# Mutating a minibinder against a bacterial pterin diphosphokinase

A tyrosine on an accessible β-strand marks the site studied here on 2-amino-4-hydroxy-6-hydroxymethyldihydropteridine diphosphokinase, a bacterial enzyme of folate synthesis. All structures and binding effects below were computed, and would need to be confirmed by experiment.

Target sequence: MRYAISLGSNDKSGEYLKKAIDALKKSGEIEKVSPVYETEPFETPCTENFLNACIILKTGMRPAELLDFTQGIERSLGRTSKGDKACRTIDIDILLAMDTIFYSRNLRIPHPELHRRGFFLVPLSDIAGGWIDPLTGKRIKELVEDLGNTGGIWKTGISLE

Starting binder, 70 residues: MRKRPLIVQIDGEPDEHVYIVFKKGNEVIFFDLNSGVYYTFDEVMEYFRKYGDEELLEFLKKVKKQMQKQ

Here is the predicted structure of the unmutated complex.
Amino acid sequence: MRYAISLGSNDKSGEYLKKAIDALKKSGEIEKVSPVYETEPFETPCTENFLNACIILKTGMRPAELLDFTQGIERSLGRTSKGDKACRTIDIDILLAMDTIFYSRNLRIPHPELHRRGFFLVPLSDIAGGWIDPLTGKRIKELVEDLGNTGGIWKTGISLE
Amino acid sequence: MRKRPLIVQIDGEPDEHVYIVFKKGNEVIFFDLNSGVYYTFDEVMEYFRKYGDEELLEFLKKVKKQMQKQ
């Protein structure tokens, strides 16, 4: 099955994104990697900008298995705190599973925030712009157009390939 | 380009359900891969209504609406 996955981190070196990609390779084949974007924080207590990228992962894992795997990576790479207010994170979000809608207590695919988040849609459109969101019937590039305002998102020179 | 069938997986009460969803005439059909039975949308809604998950019912209505647009 092919999944569209979002990676996000406030580690501006890109090291956490690279480590997340390396860990995800253990679950399957990474078929595509987007450019890395720097994004302003959105609906978060963190004030630091984020790095965001998307990948296409081909894996034999079912949605619930993949969620457990990605949560394991987040725990392994996550830090509790360097102080009471340290904000360091790695976020791995399952955005789409090609031609599949999944519903459980702990997981929705498509991601319920996909259509509202420029940091999901902008990097995703680079590698999956022609993919269809089955809940809206729209291509990813159309969802980017519908969002309109992508202020606070810009491409970096960081490579994850 | 031929449209691929939509797969809908529901993992909850009482068991995991895996459907292939497609339009047949004016009906939206849910083919249950576990039982090999074809259900209408109304049959699927009646089944899940018993478990009281209103979010799931709204989710299934969205699936039907998208399939009918095809």
């Amino acid at each position: 099955m092919r999944y569209a996955i979002s990676l996000g981190s406030n580690d501006k070196s890109g090291e956490y994104l690279k480590k997340a990609i390396d860990a995800l390779k253990k679950s399957g084949e990474i078929e595509k990697v987007s450019p890395v974007y720097e994004t302003e924080p959105f609906e978060t207590p963190c004030t630091e900008n984020f790095l965001n990228a998307c990948i296409i992962l081909k894996t034999g894992m079912r949605p619930a298995e993949l969620l457990d795997f990605t949560q394991g990576i987040e725990r392994s790479l996550g830090r509790t705190s360097k102080g009471d207010k340290a904000c360091r994170t790695i976020d791995i979000d399952i955005l789409l599973a090609m031609d599949t809608i999944f519903y459980s207590r702990n997981l929705r695919i498509p991601h319920p925030e996909l259509h509202r988040r420029g940091f999901f849609l902008v990097p995703l459109s680079d590698i999956a712009g022609g993919w269809i969101d089955p809940l809206t019937g729209k291509r990813i590039k159309e969802l980017v157009e519908d969002l309109g305002n992508t202020g606070g998102i810009w491409k970096t020179g960081i490579s994850l390939e | 380009m031929r449209k691929r069938p939509l797969i809908v997986q529901i993992d909850g009460e009482p068991d995991e359900h895996v459907y292939i969803v497609f339009k047949k005439g004016n009906e939206v059909i849910f083919f249950d891969l576990n039982s090999g039975v074809y259900y209408t949308f109304d049959e699927v809604m009646e089944y899940f209504r018993k478990y009281g998950d209103e979010e799931l019912l709204e989710f299934l209505k969205k699936v039907k609406k998208q399939m009918q647009k095809q």

That tyrosine is Tyr103. In the starting model, the binder's first strand paired with the target backbone from Asp99 to Tyr103, while its second helix covered Ile101, Tyr103 and the loop around Leu135. Each variant was made from, and compared with, the working design, meaning the best one so far. All mutations are in the binder, and residues numbered 99 or higher belong to the target.

## Leu56 to Ile and Gln66 to Thr

Predicted binding was weaker with these two mutations in the second helix. Ile56 still lay against Tyr103 but lost the hydrogen bond made by the Leu56 backbone. The shorter Thr66 bonded to the Leu135 backbone, giving up glutamine's packing on Leu135 and Thr136 and its bond to Gly137. Both new residues are β-branched, which helices tend to accommodate poorly.

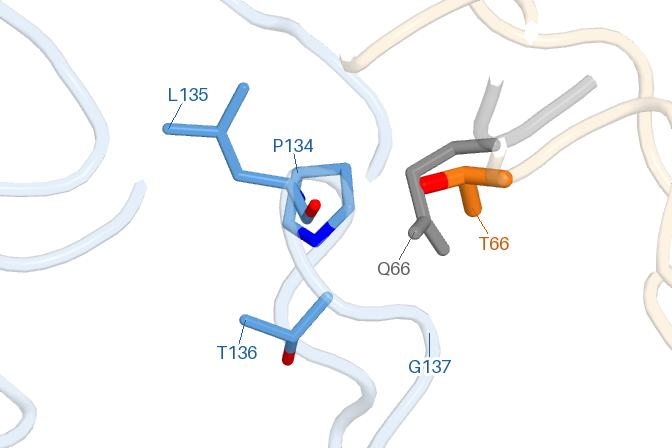
Gln66 to Thr beside target Pro134, Leu135, Thr136 and Gly137, with the old side chain gray, the new one orange and the target's residues blue. Only one of the repeated predictions is pictured each time, with dashes for its possible hydrogen bonds; the text counts only contacts that most of the models share.

## Val8 to Leu and Leu56 to Asn

The calculation strongly disfavored this variant and could not place it reliably on the target. Val8, in the first strand, had only grazed Ile101, whereas Leu56 had rested on Tyr103. Polar asparagine may be a poor partner for that ring, but without a dependable model the cause remained uncertain.

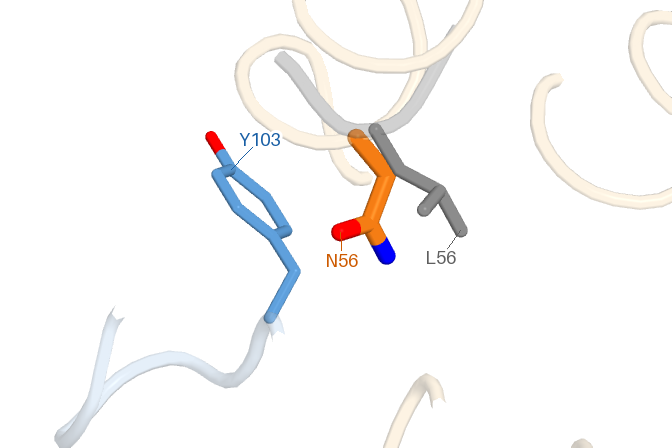
Leu56 to Asn with target Tyr103.

## Leu6 to Ile, Ile7 to Asn, Asp11 to Glu and Leu56 to Met

Together these mutations ranked worse. Glu11 and Met56 preserved their predecessors' contacts, so the visible losses lay in the strand. Ile6 retained Ile101 but no longer reached Pro134, and Asn7 dropped the backbone bond to Asp99. Asparagine's low strand propensity may have loosened the pairing.

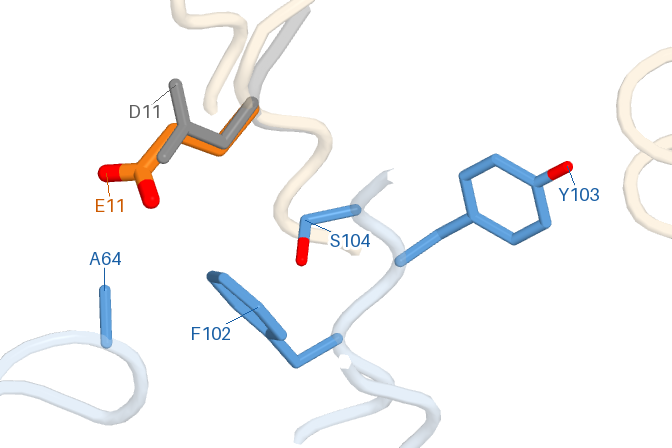
Asp11 to Glu beside target Ala64, Phe102, Tyr103 and Ser104.

## Pro5 to Ile and Ile10 to Leu

Predicted binding was much stronger, and this variant became the working design. Pro5 had only skimmed Asp99, but Ile5 packed on Thr100 and formed a backbone hydrogen bond with Ile101. The strand slid by about two residues, bringing Ile7 onto Phe102 and moving Arg4 from its Asp99 salt bridge to Ile101 and Pro134. Leu10, in the following loop, gave up the contact with Tyr103.

Proline lacks the backbone NH used in strand pairing, so replacing it plausibly allowed the new alignment, although neither mutation was tested alone.

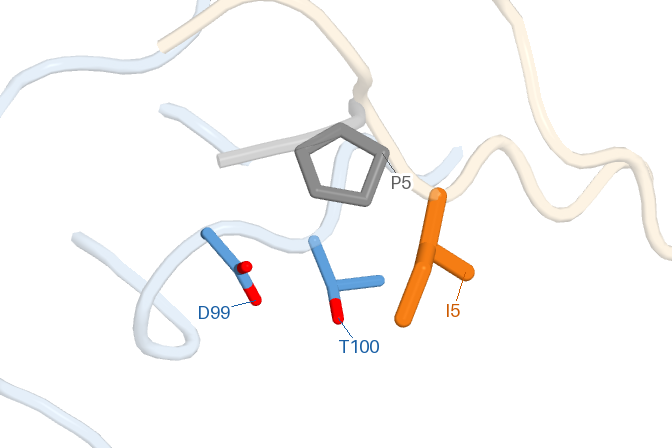
Pro5 to Ile near target Asp99 and Thr100, with the old binder laid onto the new pose.

## Glu55 to Val and Lys62 to Arg

Predicted binding was essentially unchanged, and the pair was not kept. In the second helix, Val55 exchanged a salt bridge with Arg108 for packing on Tyr103, perhaps an even trade. The binder's new Arg62 only brushed Leu135, where lysine had made no lasting contact.

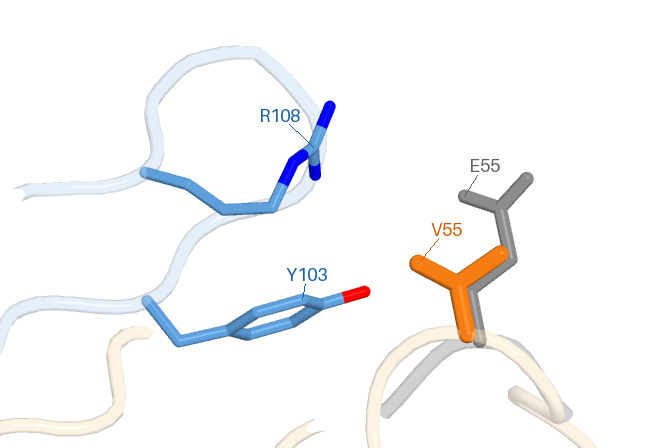
Glu55 to Val with target Tyr103 and Arg108.

## Arg4 to Lys and Val8 to Ser

These strand mutations were computed to be highly unfavorable. The binder shifted, with the Lys4 backbone bonding to Ile101 in place of arginine's packing on Ile101 and Pro134. Ser8, previously a marginal contact, paired with Tyr103 and touched Phe102. Ile5 lost both Thr100 and its backbone bond, suggesting that the new alignment was a poorer one.

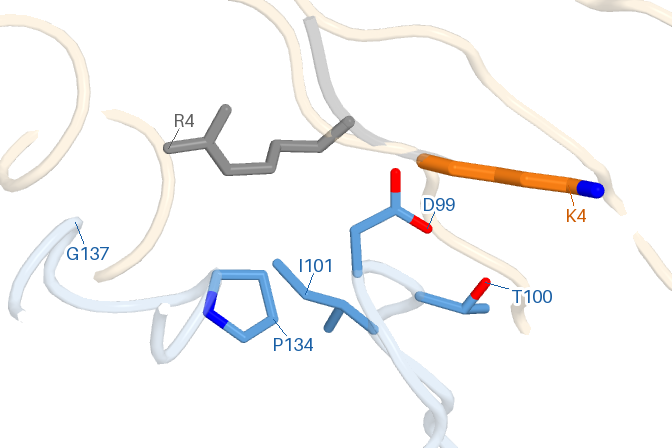
Arg4 to Lys near target Asp99, Thr100, Ile101, Pro134 and Gly137.

## Asp53 to Glu, Phe59 to Ser, Val63 to Phe and Gln66 to Glu

This variant ranked far worse. Glu53, in the loop before the second helix, kept its hold on Tyr103. Within the helix, Phe63 stayed on Ile101 and Glu66 extended from Leu135 to Thr136 and Gly137. The likeliest cost was at position 59, where phenylalanine had covered Ile101, Tyr103 and Arg108 and the small, polar serine hardly reached Leu135.

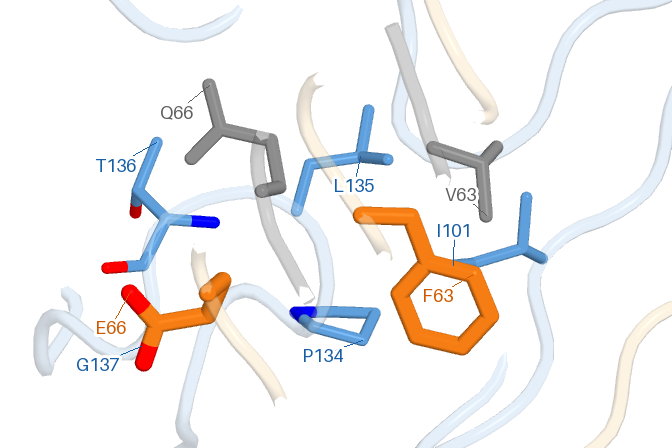
Gln66 to Glu and Val63 to Phe beside target Ile101, Pro134, Leu135, Thr136 and Gly137.

## Phe59 to Asn and Gln66 to Leu

The pair was predicted to diminish binding. Leu66 moved from Leu135 to Thr136, and Asn59 kept only a faint contact with Tyr103. As with serine, a polar residue at 59 probably left the hydrophobic surface of Ile101 and Tyr103 poorly covered.

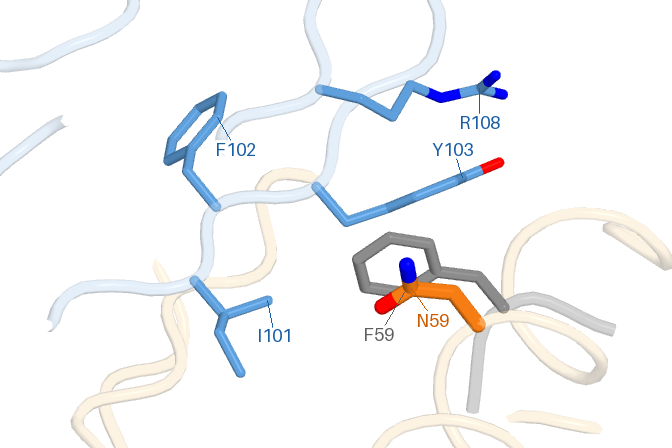
Phe59 to Asn with target Ile101, Phe102, Tyr103 and Arg108.

## Ile7 to Leu and Val8 to Trp

Binding was computed to be much weaker. Ile7 had packed on Thr100 and Phe102 and paired with the backbones of Ile101 and Tyr103, whereas Leu7 merely lay against Tyr103. Trp8 took over the Tyr103 backbone bond and reached Phe102 and target Ala64. The bulky ring, or the loss of β-branching at both positions, may have disturbed the central pairing.

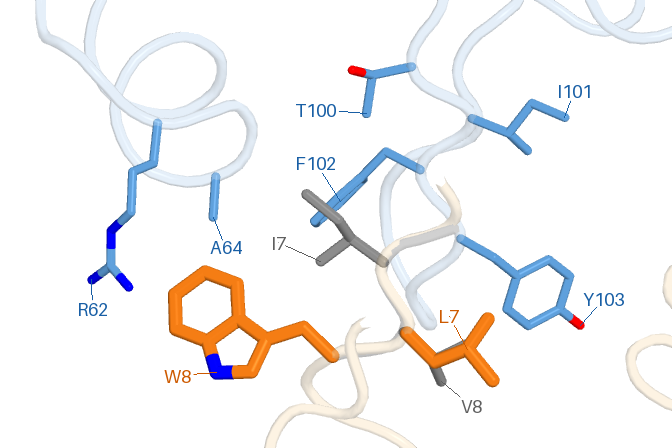
Ile7 to Leu and Val8 to Trp among target Arg62, Ala64, Thr100, Ile101, Phe102 and Tyr103.

## Glu16 to Ala and Val63 to Arg

The calculation disfavored this combination. Ala16, in a binder loop, could not sustain glutamate's salt bridge with target Arg62. Arg63 kept Ile101 and added Leu135, but put a charge against nonpolar side chains. Either change could account for the decline.

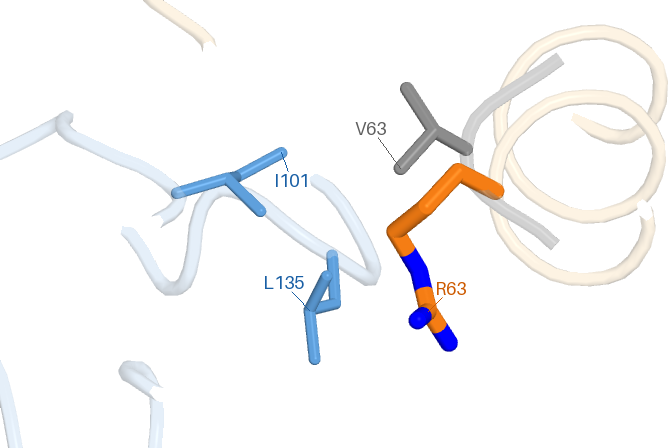
Val63 to Arg with target Ile101 and Leu135.

## Ile5 to Asn and Glu55 to His

Predicted binding weakened. His55 traded the Arg108 salt bridge for Tyr103 packing, as valine had done in a neutral variant. Asn5 lost its hold on Thr100 and Ile101, and the strand slipped back toward its starting alignment, taking Ile7 off Phe102. Since asparagine has a backbone NH, the isoleucine side chain probably mattered too.

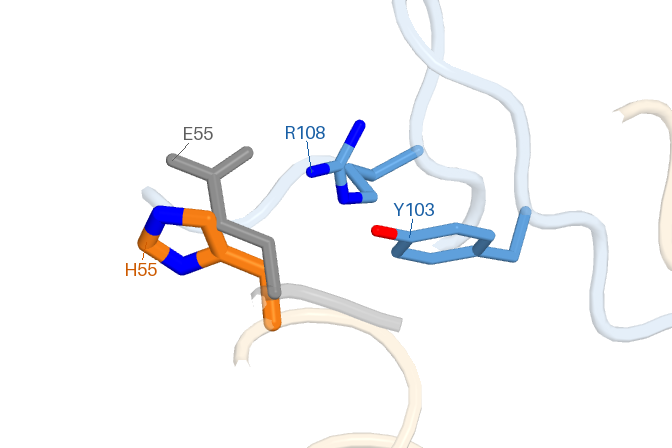
Glu55 to His with target Tyr103 and Arg108.

## Gln9 to Glu, Glu16 to Arg, Asp53 to Ser and Phe59 to Val

The combined effect was computed to be unfavorable. Glu9 preserved the strand contacts with Phe102 and Tyr103, while Ser53 kept a hydrogen bond to Tyr103 but stopped packing on it. Arg16 replaced a salt bridge with a like charge beside target Arg62. Val59, though hydrophobic, seemed too short, making only glancing contact with Ile101 and Leu135.

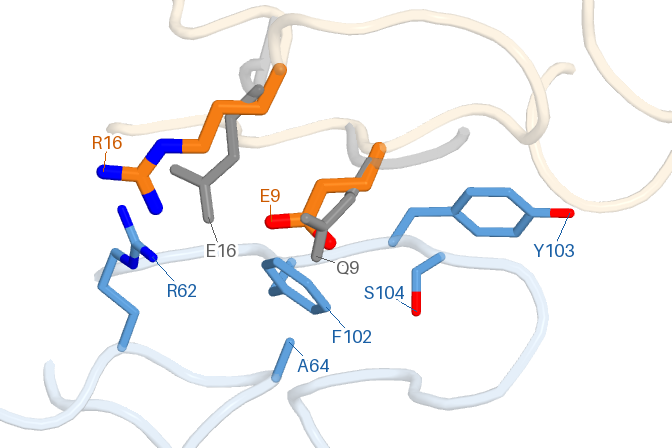
Gln9 to Glu and Glu16 to Arg near target Arg62, Ala64, Phe102, Tyr103 and Ser104.

## Glu55 to Asp and Leu56 to Tyr

These neighboring mutations were predicted to diminish binding sharply. The shorter Asp55 lost the bridge to Arg108, and its backbone bonded to Tyr103 in place of the Leu56 backbone. Tyr56 still touched that ring, but Asp53 lost its hydrogen bond to it. The larger side chain may have unsettled the cluster around Tyr103.

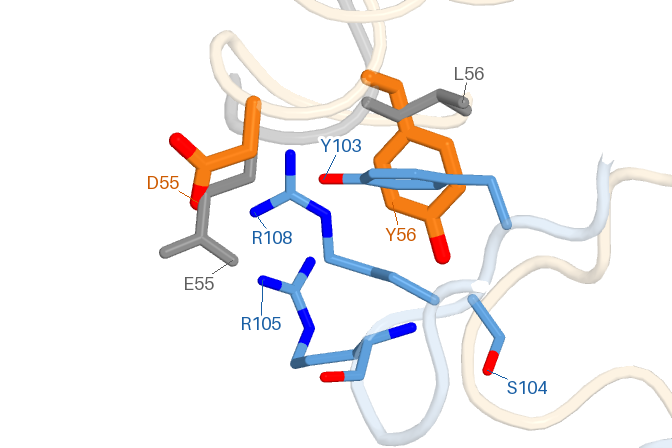
Leu56 to Tyr and Glu55 to Asp beside target Tyr103, Ser104, Arg105 and Arg108.

## Arg4 to Glu, Gln9 to Trp, Lys62 to Pro and Gln66 to Asn

This variant ranked about level with the working design and was set aside. The binder's Pro62 gained Leu135, and Asn66 added Thr136 and hydrogen bonds to the backbones of Pro134 and Gly137. Meanwhile Glu4 lost Ile101, Trp9 lost Phe102, and the Asp11 salt bridge with Arg105 disappeared. Gains and losses may have cancelled.

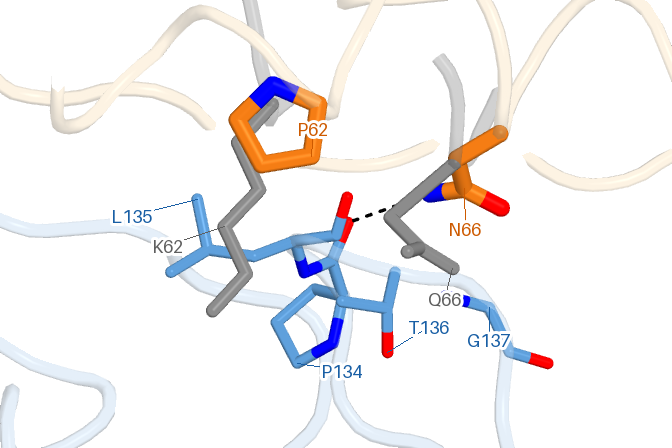
Gln66 to Asn and Lys62 to Pro near target Pro134, Leu135, Thr136 and Gly137, with the old binder laid onto the new pose.

## Gln9 to Phe and Glu16 to Val

The calculation strongly disfavored the pair. Phe9 kept glutamine's contacts with Phe102 and Tyr103 and added Ser104, whereas Val16 abandoned the salt bridge to target Arg62. Every replacement of Glu16 had come in a poorer variant, pointing to a role for its charge, although the contacts did not explain why this drop was so large.

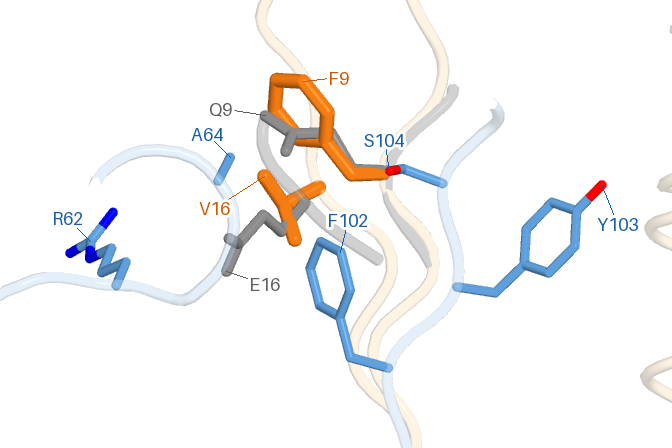
Gln9 to Phe and Glu16 to Val near target Arg62, Ala64, Phe102, Tyr103 and Ser104.

## Phe59 to Leu and Gln66 to Glu

These helix mutations were predicted to boost binding, and both entered the working design. Leu59 retained Ile101 and Tyr103 and exchanged Arg108 for Leu135, while Glu66 added Thr136 to its Leu135 contact. Ile5 also gained a backbone bond to Asp99, though Leu56 lost its bond to Tyr103 and Gln9 left Phe102.

Leucine apparently had the reach and nonpolar surface to fill a space that serine, asparagine and valine could not. Its share of the gain was not separated from that of Glu66.

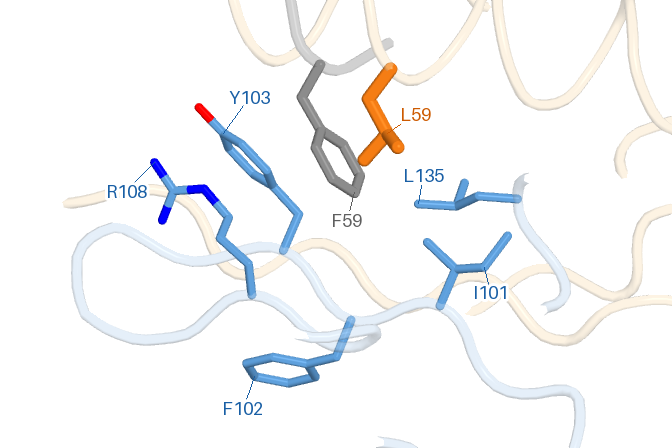
Phe59 to Leu among target Ile101, Phe102, Tyr103, Arg108 and Leu135.

## Leu6 to Val and Glu55 to Met

Computed binding hardly moved, so the working design stood. Val6 packed on Ile101 as leucine had, although Ile5 lost its bond to Asp99. Met55 lay along Tyr103 and Arg108 without the salt bridge, again suggesting that nonpolar contact could substitute for charge here.

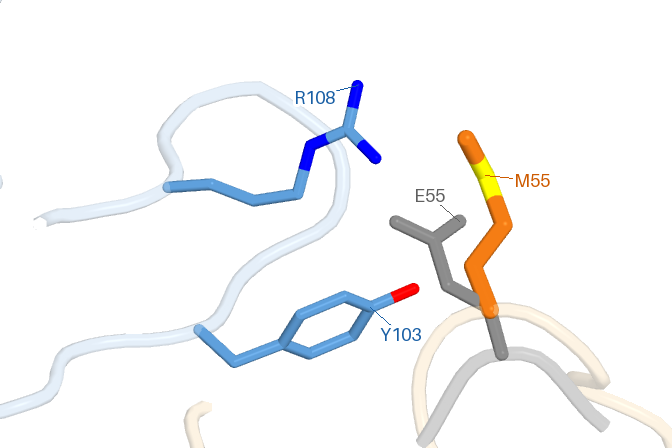
Glu55 to Met with target Tyr103 and Arg108.

## Arg4 to Lys and Leu6 to Ser

Predicted binding was far weaker. Arg4 had packed on Pro134 and bonded to its backbone, but Lys4 paired with Ile101 instead. Ser6 gave up side-chain packing on Ile101 to touch Phe102 and pair with Ile101 and Tyr103, while Ile5 lost its backbone bonds and Thr100. Both Lys4 variants had shifted similarly, but both also placed serine in the strand, so either feature could be responsible.

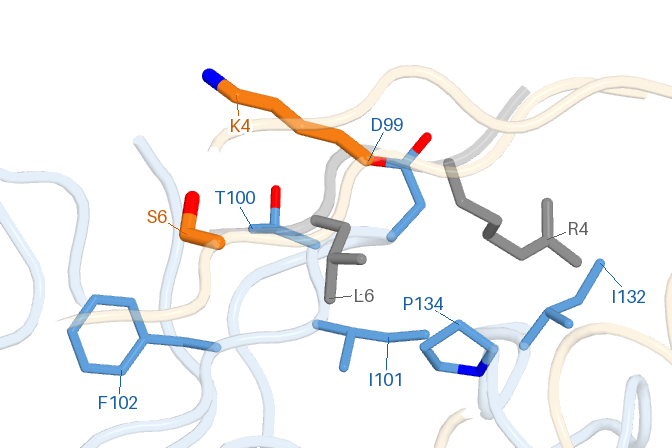
Arg4 to Lys and Leu6 to Ser near target Asp99, Thr100, Ile101, Phe102, Ile132 and Pro134.

## Lys3 to Pro, Arg4 to Val, Val8 to Ile and Gln9 to Ala

The calculation favored this variant, which became the working design. Ala9 kept the backbone bond to Tyr103 and restored packing on Phe102. Pro3 and Ile8 remained peripheral, near Asp99 and Tyr103 respectively, and Val4 gave up arginine's grip on Pro134 for light contacts. The contacts alone did not explain the gain, though the β-branched Val4 and Ile8 may have helped hold the strand in shape.

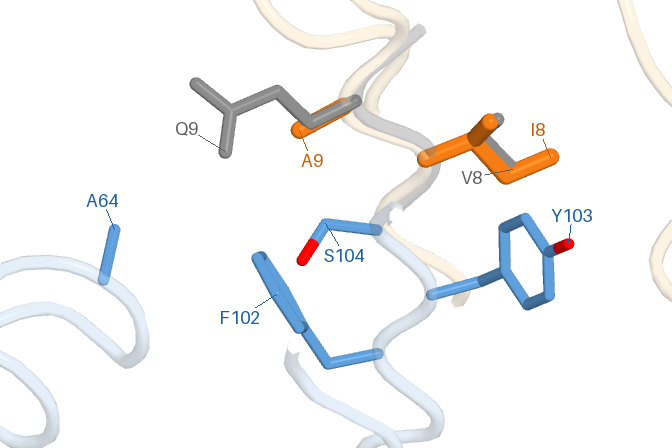
Gln9 to Ala and Val8 to Ile beside target Ala64, Phe102, Tyr103 and Ser104.

## The final design

That last variant was the best overall, with a confidently modelled interface and much stronger predicted binding than the start. It carried Pro3, Val4, Ile5, Ile8, Ala9, Leu10, Leu59 and Glu66.

Final sequence: MRPVILIIALDGEPDEHVYIVFKKGNEVIFFDLNSGVYYTFDEVMEYFRKYGDEELLELLKKVKKEMQKQ

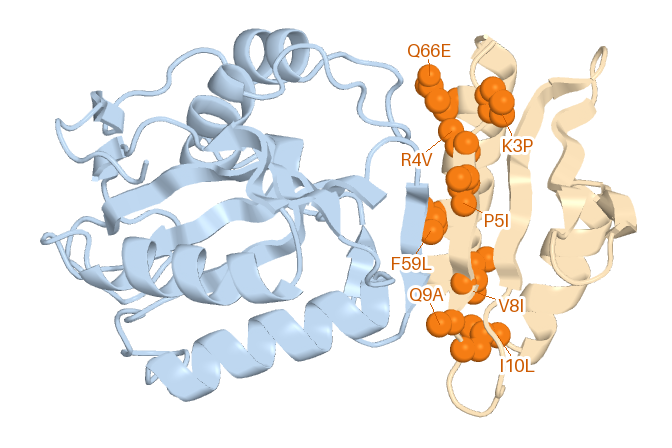
The whole final complex, with the target pale blue, the binder pale orange and the side chains that differ from the start as orange spheres.

## What the predictions favor at this site

The predictions favor a binder strand paired with the target backbone from Asp99 to Tyr103. Isoleucines at 5 and 7 covered Thr100 and Phe102, a nonpolar residue at 6 met Ile101, and alanine sufficed at 9. Valine or isoleucine suited position 8. Variants with asparagine or serine at positions 5 to 8, or lysine at 4, fared poorly, often with altered strand pairing.

Around Tyr103, the calculations favor Asp53 for hydrogen bonding, Leu56 for packing, and a sizeable hydrophobic residue at 59, with leucine also reaching Ile101 and Leu135. Small or polar residues at 59 and a bulky ring at 56 appear best avoided. Glu66 covered the loop from Leu135 to Gly137.

At the rim, Glu16, Asp11 and Glu55 met the target's Arg62, Arg105 and Arg108. Position 55 tolerated valine or methionine, whereas the predictions favor keeping the negative charge at 16. Because mutations always came in groups, these single-position preferences remain inferences.